The starting design was a 112-residue nanobody directed at an SHSP (small heat shock protein) domain-containing protein from Pentapetalae. Its CDR2 loop lay along the edge of a target strand, pairing backbone to backbone. All structures and binding effects described here were computed, not measured.

Target sequence: MVGQDHVHNPKMKPPIVLTGTAKEGSTGPPIGLIDIGISQSAYLFRVALPGIRNNQSNLKCEIQRDGRVHIEGVVPNVQGLLKSSSTIYQMKFQQRNPPGPFTISFNLPGPVDPRLFSPNFRSDGILEVVVMRPKTQDTNNSSR

Starting nanobody: EVQLVESGGGLVQAGGSLRLSCVASGIKIWESQIAWYRQPPGNERDWVATIRWKLTGIADSVKGRFTVSRDNAKNTLYLQMNSLEPEDTATYYCWDKDFDIWGQGTLVTVSS

A model of the two together, with the target as the first chain:
């Protein structure tokens, strides 16, 4: 229980009771947890971005032919203010949002066609992307 | 009617920078899958970059030098081209995949 001597005091934590599978994990997936799936023709990847909103995060994702994926964004709410409907709330306790910029970089297991991808930013805060693998046919290689 | 209009091409020295614009009408740029292509003189069109939502795919020949961005209020897609090389000389087009609509193109000439 070693605190940081030269930072502001930690946020006050109310009593929280967790049961079942909630006891085994954090308060939700942290930013940057990654799942990668493969099929005959495509990779699927999922990136946990809880608390990231489409219009508030400067979110960008670049995909390169060698399978490199780079994601950057900003976790908002540095001052601890939250606007909901027409009301502004001052956040007194906040577990999920270490605010500030972030990057997430990883490689898919192999190359992709970076022209062919379908994003789906799910309502649960998971970015899900399907990106096509390249065709390996000798006679039809013009669509690069 | 859906239209894409490119602009911002011109003559630039090697190592220089240029920003191309693609103004869309009849579609919302933030809901579309739009790509940049280029056609070097005497050659076929080459893919440069694709954007859909917050995701971009980028061609190896331009990665690290070109970036894609957009201004939703102006319904405009941009291609920022840095560290230009003579091999980047081409007519640049934007293309909407869903409607299969091309712009007229804008010429970029990079001199050594």
């Amino acid at each position: 229980m070693v605190g940081q001597d030269h930072v502001h005091n930690p946020k006050m934590k109310p009593p929280i009771v967790l049961t079942g599978t909630a006891k085994e994990g954090s308060t939700g997936p942290p930013i940057g947890l990654i799942d990668i799936g493969i099929s005959q023709s495509a990779y699927l990847f999922r990136v946990a971005l809880p608390g990231i909103r489409n219009n508030q995060s400067n979110l960008k994702c670049e995909i390169q032919r060698d399978g490199r994926v780079h994601i950057e964004g900003v976790v908002p709410n540095v001052q601890g203010l939250l606007k909901s409907s027409s009301t502004i709330y001052q956040m007194k306790f906040q577990q999920r949002n270490p605010p500030g910029p972030f990057t997430i970089s990883f490689n898919l297991p192999g190359p992709v066609d970076p022209r062919l991808f379908s994003p789906n930013f799910r309502s649960d805060g998971i970015l899900e992307v399907v990106v096509m693998r390249p065709k390996t046919q000798d006679t039809n290689n013009s669509s690069r | 009617e859906v239209q894409l209009v490119e602009s911002g091409g011109g003559l630039v020295q090697a190592g220089g920078s240029l920003r191309l614009s693609c103004v869309a009408s009849g579609i919302k740029i933030w809901e579309s899958q739009i790509a940049w292509y280029r056609q070097p003189p005497g050659n076929e069109r080459d893919w440069v970059a694709t954007i859909r939502w917050k995701l971009t795919g980028i061609a190896d020949s331009v990665k690290g030098r070109f970036t894609v961005s957009r201004d939703n209020a102006k319904n405009t897609l941009y291609l920022q081209m840095n560290s230009l090389e003579p091999e980047d000389t081409a007519t640049y087009y934007c293309w909407d995949k869903d409607f299969d609509i091309w712009g007229q193109g804008t010429l970029v000439t990079v001199s050594s």

Residues are numbered sequentially along each chain, not by an antibody convention. Binder Lys54, Thr56 and Ile58 paired with target Cys61 and Ile63, while binder Trp53 and Leu55 rested on a nonpolar patch around target Pro119. Each candidate was compared with the parent sequence, the best design up to that point.

The first candidate changed binder Thr50 to Ala and Leu55 to Phe. Both old residues touched target Phe117, and the leucine also met Cys61, Pro119 and Val129. Predicted binding was far weaker. No reliable pose emerged, perhaps because the ring crowded the leucine's site.

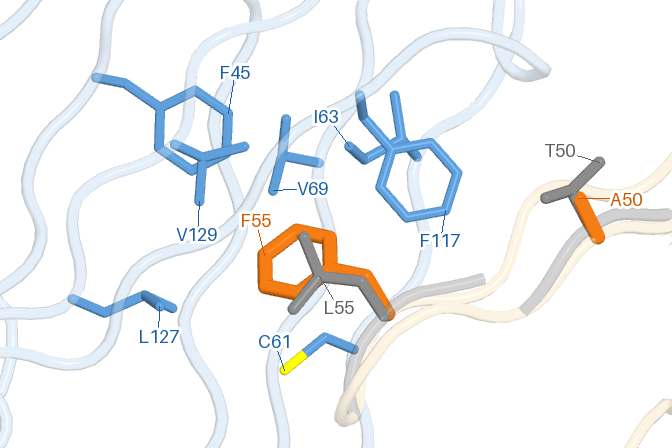
Leu55 to Phe and Thr50 to Ala near target Cys61 and Phe117, with old side chains gray, new ones orange and target residues blue. In every panel, a dashed line is a polar contact in that particular model; the text goes by what most predictions agree on, which may be fewer bonds.

Next came Arg52 to Asp and Ile58 to Val. The arginine lay against target Phe117 and Pro119, the isoleucine against Glu62 and Gln64. Predicted binding was essentially unchanged, and the parent stayed. Asp52 kept the same neighbors, suggesting that positive charge was dispensable there. Val58 lost Gln64 but preserved the backbone pairing.

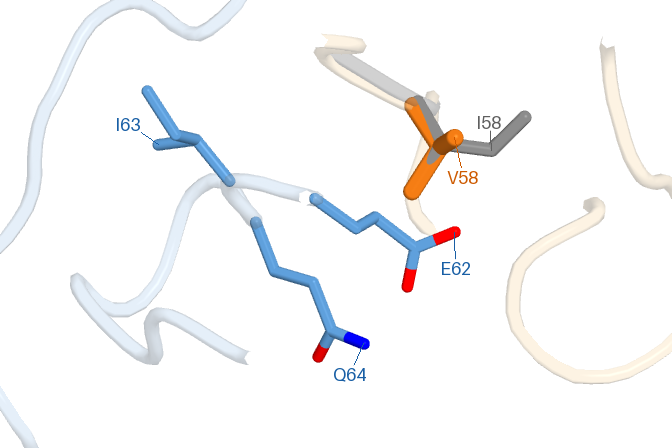
Ile58 to Val beside target Glu62, Ile63 and Gln64.

Thr50 to Phe was paired with Gly57 to Trp, replacing a contact with target Phe117 and a glycine that only grazed Ile63, Pro114 and Phe117. This candidate was predicted to bind much more weakly. Its placement was uncertain, and the rings may have been too large to fit.

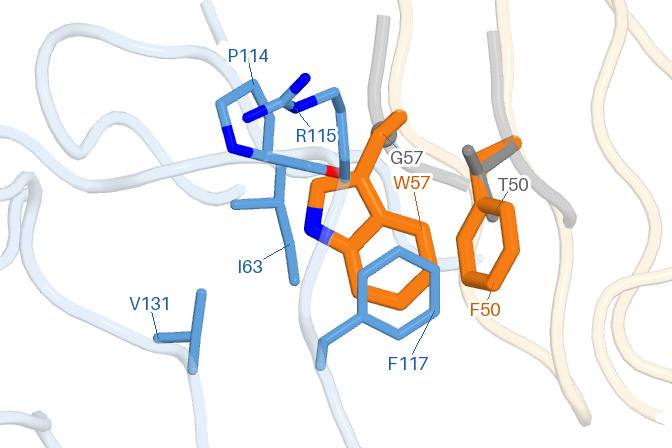
Gly57 to Trp and Thr50 to Phe, overlaid on the parent's pose near target Pro114 and Phe117.

Leu55 to His and Ile58 to Asp altered residues touching the target's nonpolar patch and Glu62, respectively. Much weaker binding was predicted, with no dependable pose. Histidine may suit those greasy surroundings poorly, and aspartate could repel the glutamate.

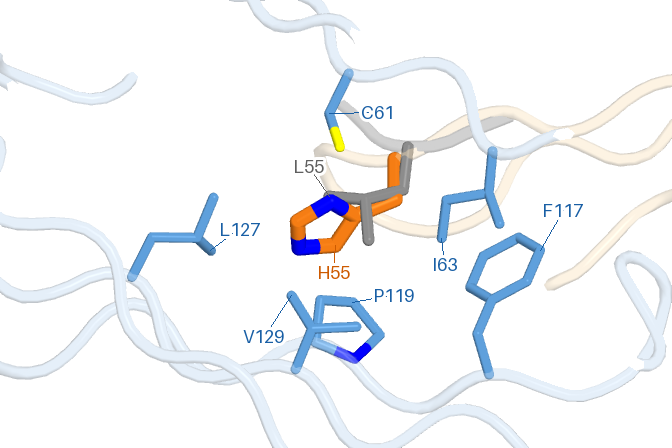
Leu55 to His, overlaid on the parent's pose near target Cys61, Phe117 and Pro119.

Another candidate combined Leu55 to Tyr, on the same patch, with Thr56 to Leu, whose backbone bonded to target Cys61 and Ile63. It was predicted to bind far more weakly and found no convincing position. Ring bulk was again a suspect, as was losing threonine's preference for strands.

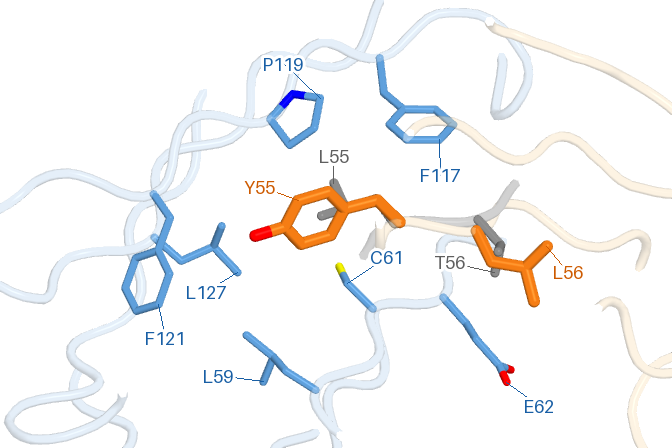
Leu55 to Tyr and Thr56 to Leu near target Cys61, Glu62 and Phe117.

Arg52 to His, beside target Phe117 and Pro119, came with Trp53 to Gln. The tryptophan hydrogen-bonded to target Asn54 and covered Pro119, Phe121 and Leu127. Predicted binding weakened greatly. His52 retained the arginine's contacts, but Gln53 reached only Pro119, making the lost aromatic surface the likelier cause.

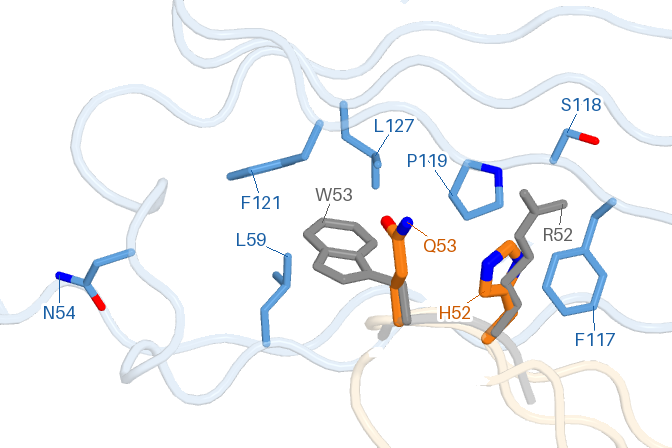
Trp53 to Gln and Arg52 to His near target Pro119, Phe121 and Leu127.

Thr50 to Ile, against target Phe117, accompanied Lys54 to Arg, which lay along target Asn54 and Leu59. The candidate was predicted to bind about as tightly as the parent, which was retained. Ile50 added target Arg115, and Arg54 made further hydrogen bonds. Losses elsewhere, binder Gln33 to target Arg115 and binder Lys63 to target Gln64, may have offset these gains.

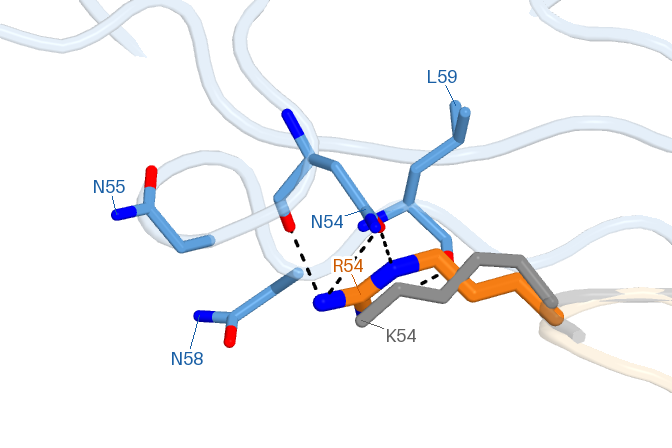
Lys54 to Arg beside target Asn54 and Leu59.

Lys54 to Tyr replaced the residue bonded to the backbone of target Asn54, while Lys97 to Leu changed a CDR3 residue that just brushed target Leu116. The prediction was for far weaker binding. Without a trustworthy pose, the contacts offered no explanation.

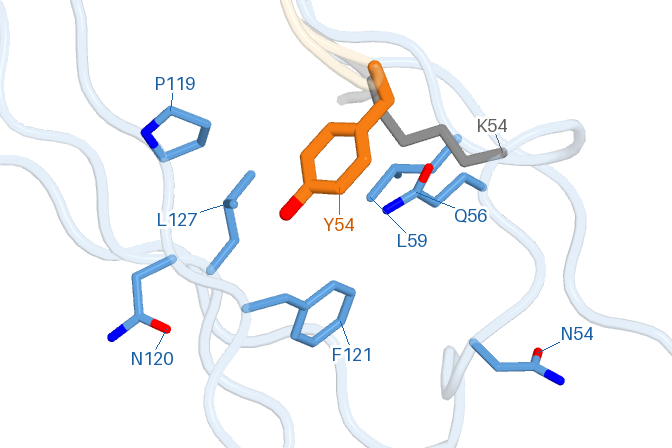
Lys54 to Tyr near target Asn54, Leu59 and Phe121.

Thr56 to Asn, in the strand pairing, was tried with Lys97 to Tyr, at the fringe by target Leu116. This pair was predicted to bind much more weakly, and no pose was credible. Asparagine favors strands less than threonine does, though either edit could have been responsible.

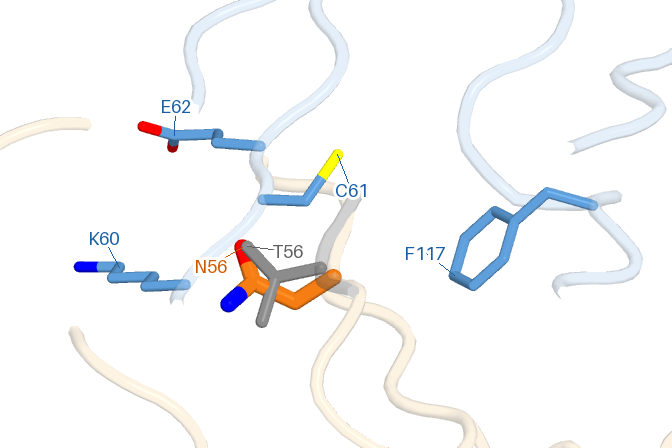
Thr56 to Asn beside target Lys60, Cys61 and Glu62.

Arg52 to Ser and Leu55 to Tyr changed residues that both touched target Phe117 and Pro119. Binding was predicted to be far weaker. The complex could not be placed reliably, as with every earlier ring at position 55, suggesting limited room there.

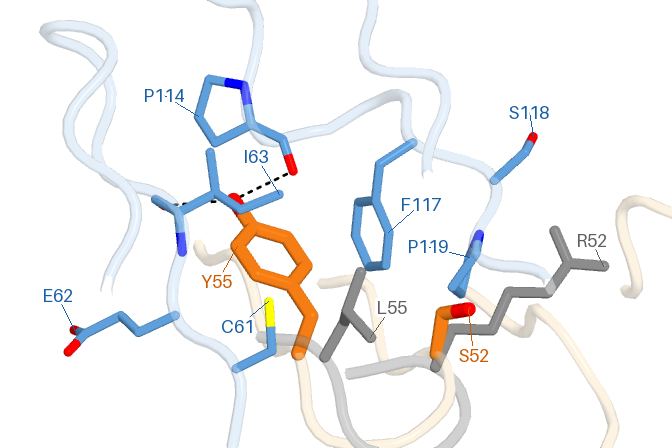
Leu55 to Tyr and Arg52 to Ser near target Phe117 and Pro119.

Thr56 to Arg and Ile58 to Leu both altered residues paired with the backbone of target Ile63. The candidate was predicted to bind more weakly. Arg56 kept its pairing and touched target Glu62, but approached the like charge of target Lys60. Leu58 lost its backbone bond and the Gln64 contact. Repulsion and fraying could both have contributed.

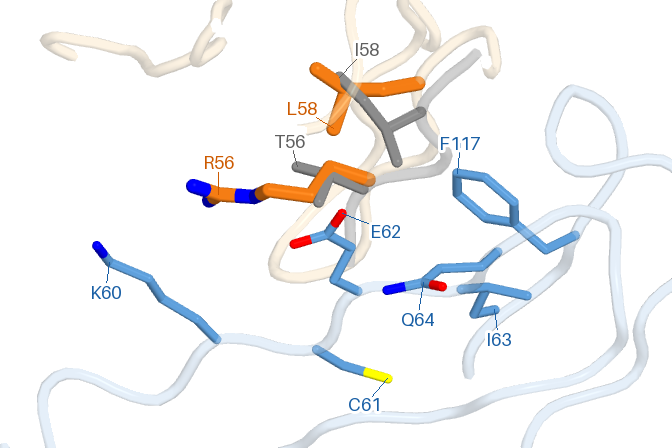
Thr56 to Arg and Ile58 to Leu along target Lys60 through Gln64.

Trp53 to Leu, over target Phe121 and Leu127, was combined with Gly57 to Ser, which lay loosely near target Pro114. Predicted affinity fell steeply. Ser57 hydrogen-bonded to the Pro114 backbone, but binder Ile58 lost its pairing and Leu53 touched only Pro119. A nonpolar side chain alone apparently could not replace the broad indole.

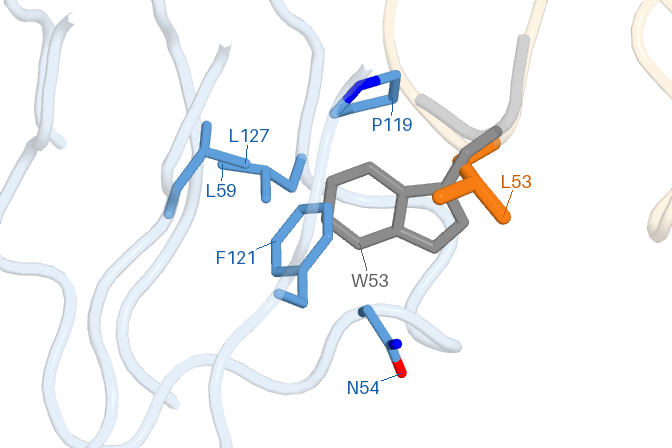
Trp53 to Leu near target Pro119, Phe121 and Leu127.

Thr50 to Met and Lys54 to Tyr replaced contacts with target Phe117 and with target Asn54 and Leu59, respectively. Weaker binding was predicted. Met50 added target Arg115. Tyr54 gave up the bond to Asn54 and reached target Phe121 and Leu127, while binder Trp53 lost its packing against Asn54 and Phe121. The rings may have competed for one surface.

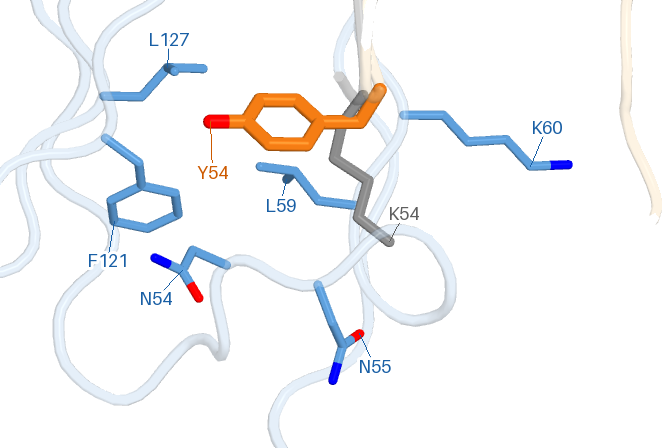
Lys54 to Tyr near target Leu59, Phe121 and Leu127.

Thr50 to Glu, against target Phe117, went with Trp53 to Ile, over Pro119, Phe121 and Leu127. This candidate was predicted to bind far more weakly and lacked a reliable pose. Burying a charge and shrinking the nonpolar cover were both plausible costs.

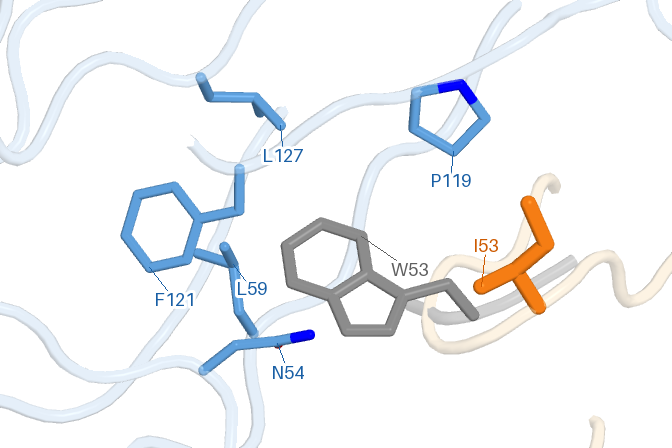
Trp53 to Ile near target Asn54, Phe121 and Leu127.

Trp53 to Asn and Leu55 to Pro changed the residues flanking target Pro119. Predicted binding dropped sharply, leaving no credible placement. Besides removing nonpolar surface, the edits introduced a proline that may have distorted the paired strand.

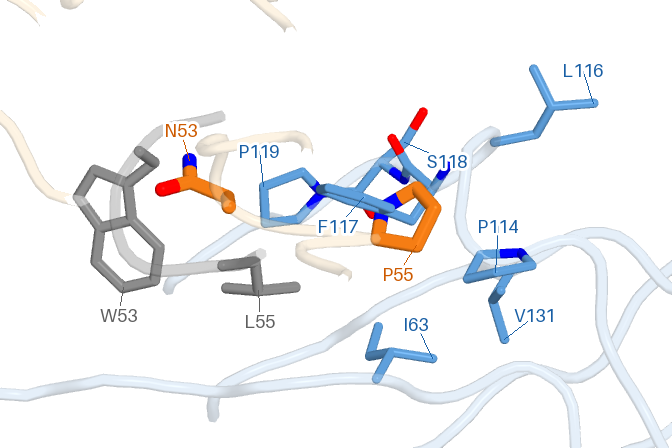
Trp53 to Asn and Leu55 to Pro, overlaid on the parent's pose near target Phe117 and Pro119.

Leu55 to Val, on the patch around target Cys61 and Phe117, was paired with Gly57 to Ser, near target Pro114. The candidate was predicted to bind more tightly and became the parent sequence. Val55 exchanged target Val129 for Ile63, and Ser57 again bonded to the Pro114 backbone. Compact, strand-favoring valine and the added bond may together have outweighed the loss of binder Ile58's pairing and Arg52's contact with Phe117.

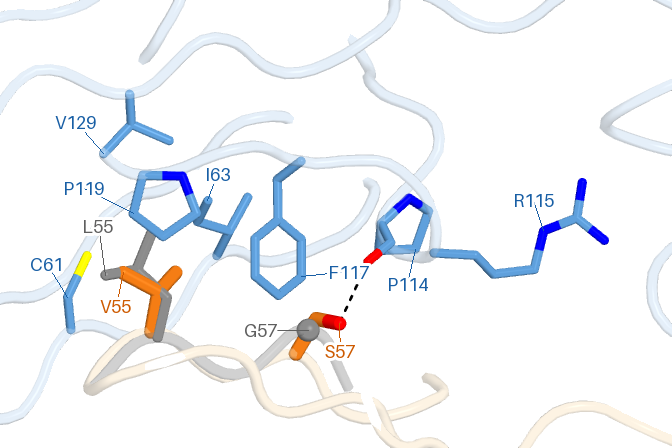
Leu55 to Val and Gly57 to Ser near target Ile63, Pro114 and Phe117.

On this parent, Arg52 to Asn replaced a contact with target Pro119, and Ile58 to Tyr replaced a residue now only skimming Glu62 and Ile63. Tighter binding was predicted, and both edits were kept. Asn52 touched Phe117 as well as Pro119, Tyr58 rested on Glu62, and binder Trp53 regained its hydrogen bond to target Asn54. Restored packing probably helped, though neither edit was tested alone.

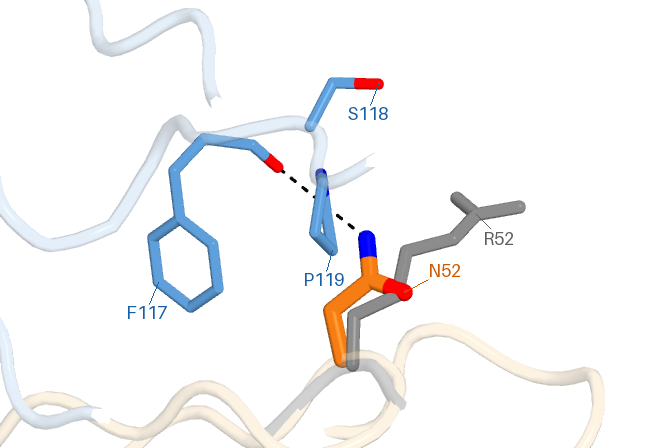
Arg52 to Asn beside target Phe117, Ser118 and Pro119.

That candidate was the best overall, carrying Asn52, Val55, Ser57 and Tyr58. Its interface was modelled with confidence, and it was predicted to bind far more tightly than the starting design.

Final nanobody: EVQLVESGGGLVQAGGSLRLSCVASGIKIWESQIAWYRQPPGNERDWVATINWKVTSYADSVKGRFTVSRDNAKNTLYLQMNSLEPEDTATYYCWDKDFDIWGQGTLVTVSS

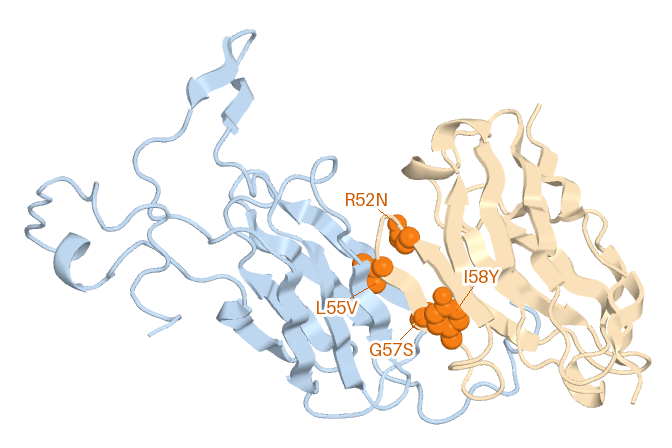
The final complex, with the target pale blue, the binder pale orange and side chains that differ from the start as orange spheres.

On this target, the predictions favor a CDR2 strand paired with target Cys61 and Ile63 through binder positions 54 and 56, with lysine or arginine at 54 and threonine at 56. The target's nonpolar patch seems to want tryptophan at 53 and a compact aliphatic residue at 55. Serine at 57 can bond to target Pro114, while Asn52 and Tyr58 supply packing on either side. Threonine or isoleucine suits position 50. In the framework, binder Trp47 rests on target Pro114 and Arg115, binder Asp60 forms a salt bridge with target Arg65, and binder Lys63 bonds to target Gln64.

Since every edit came with a partner, the warnings are inferences. The predictions argue against a smaller residue at 53, an aromatic ring or proline at 55, tyrosine at 54, bulky rings at 50 and 57, and charges placed against target Phe117 from position 50 or beside like charges on the paired strand.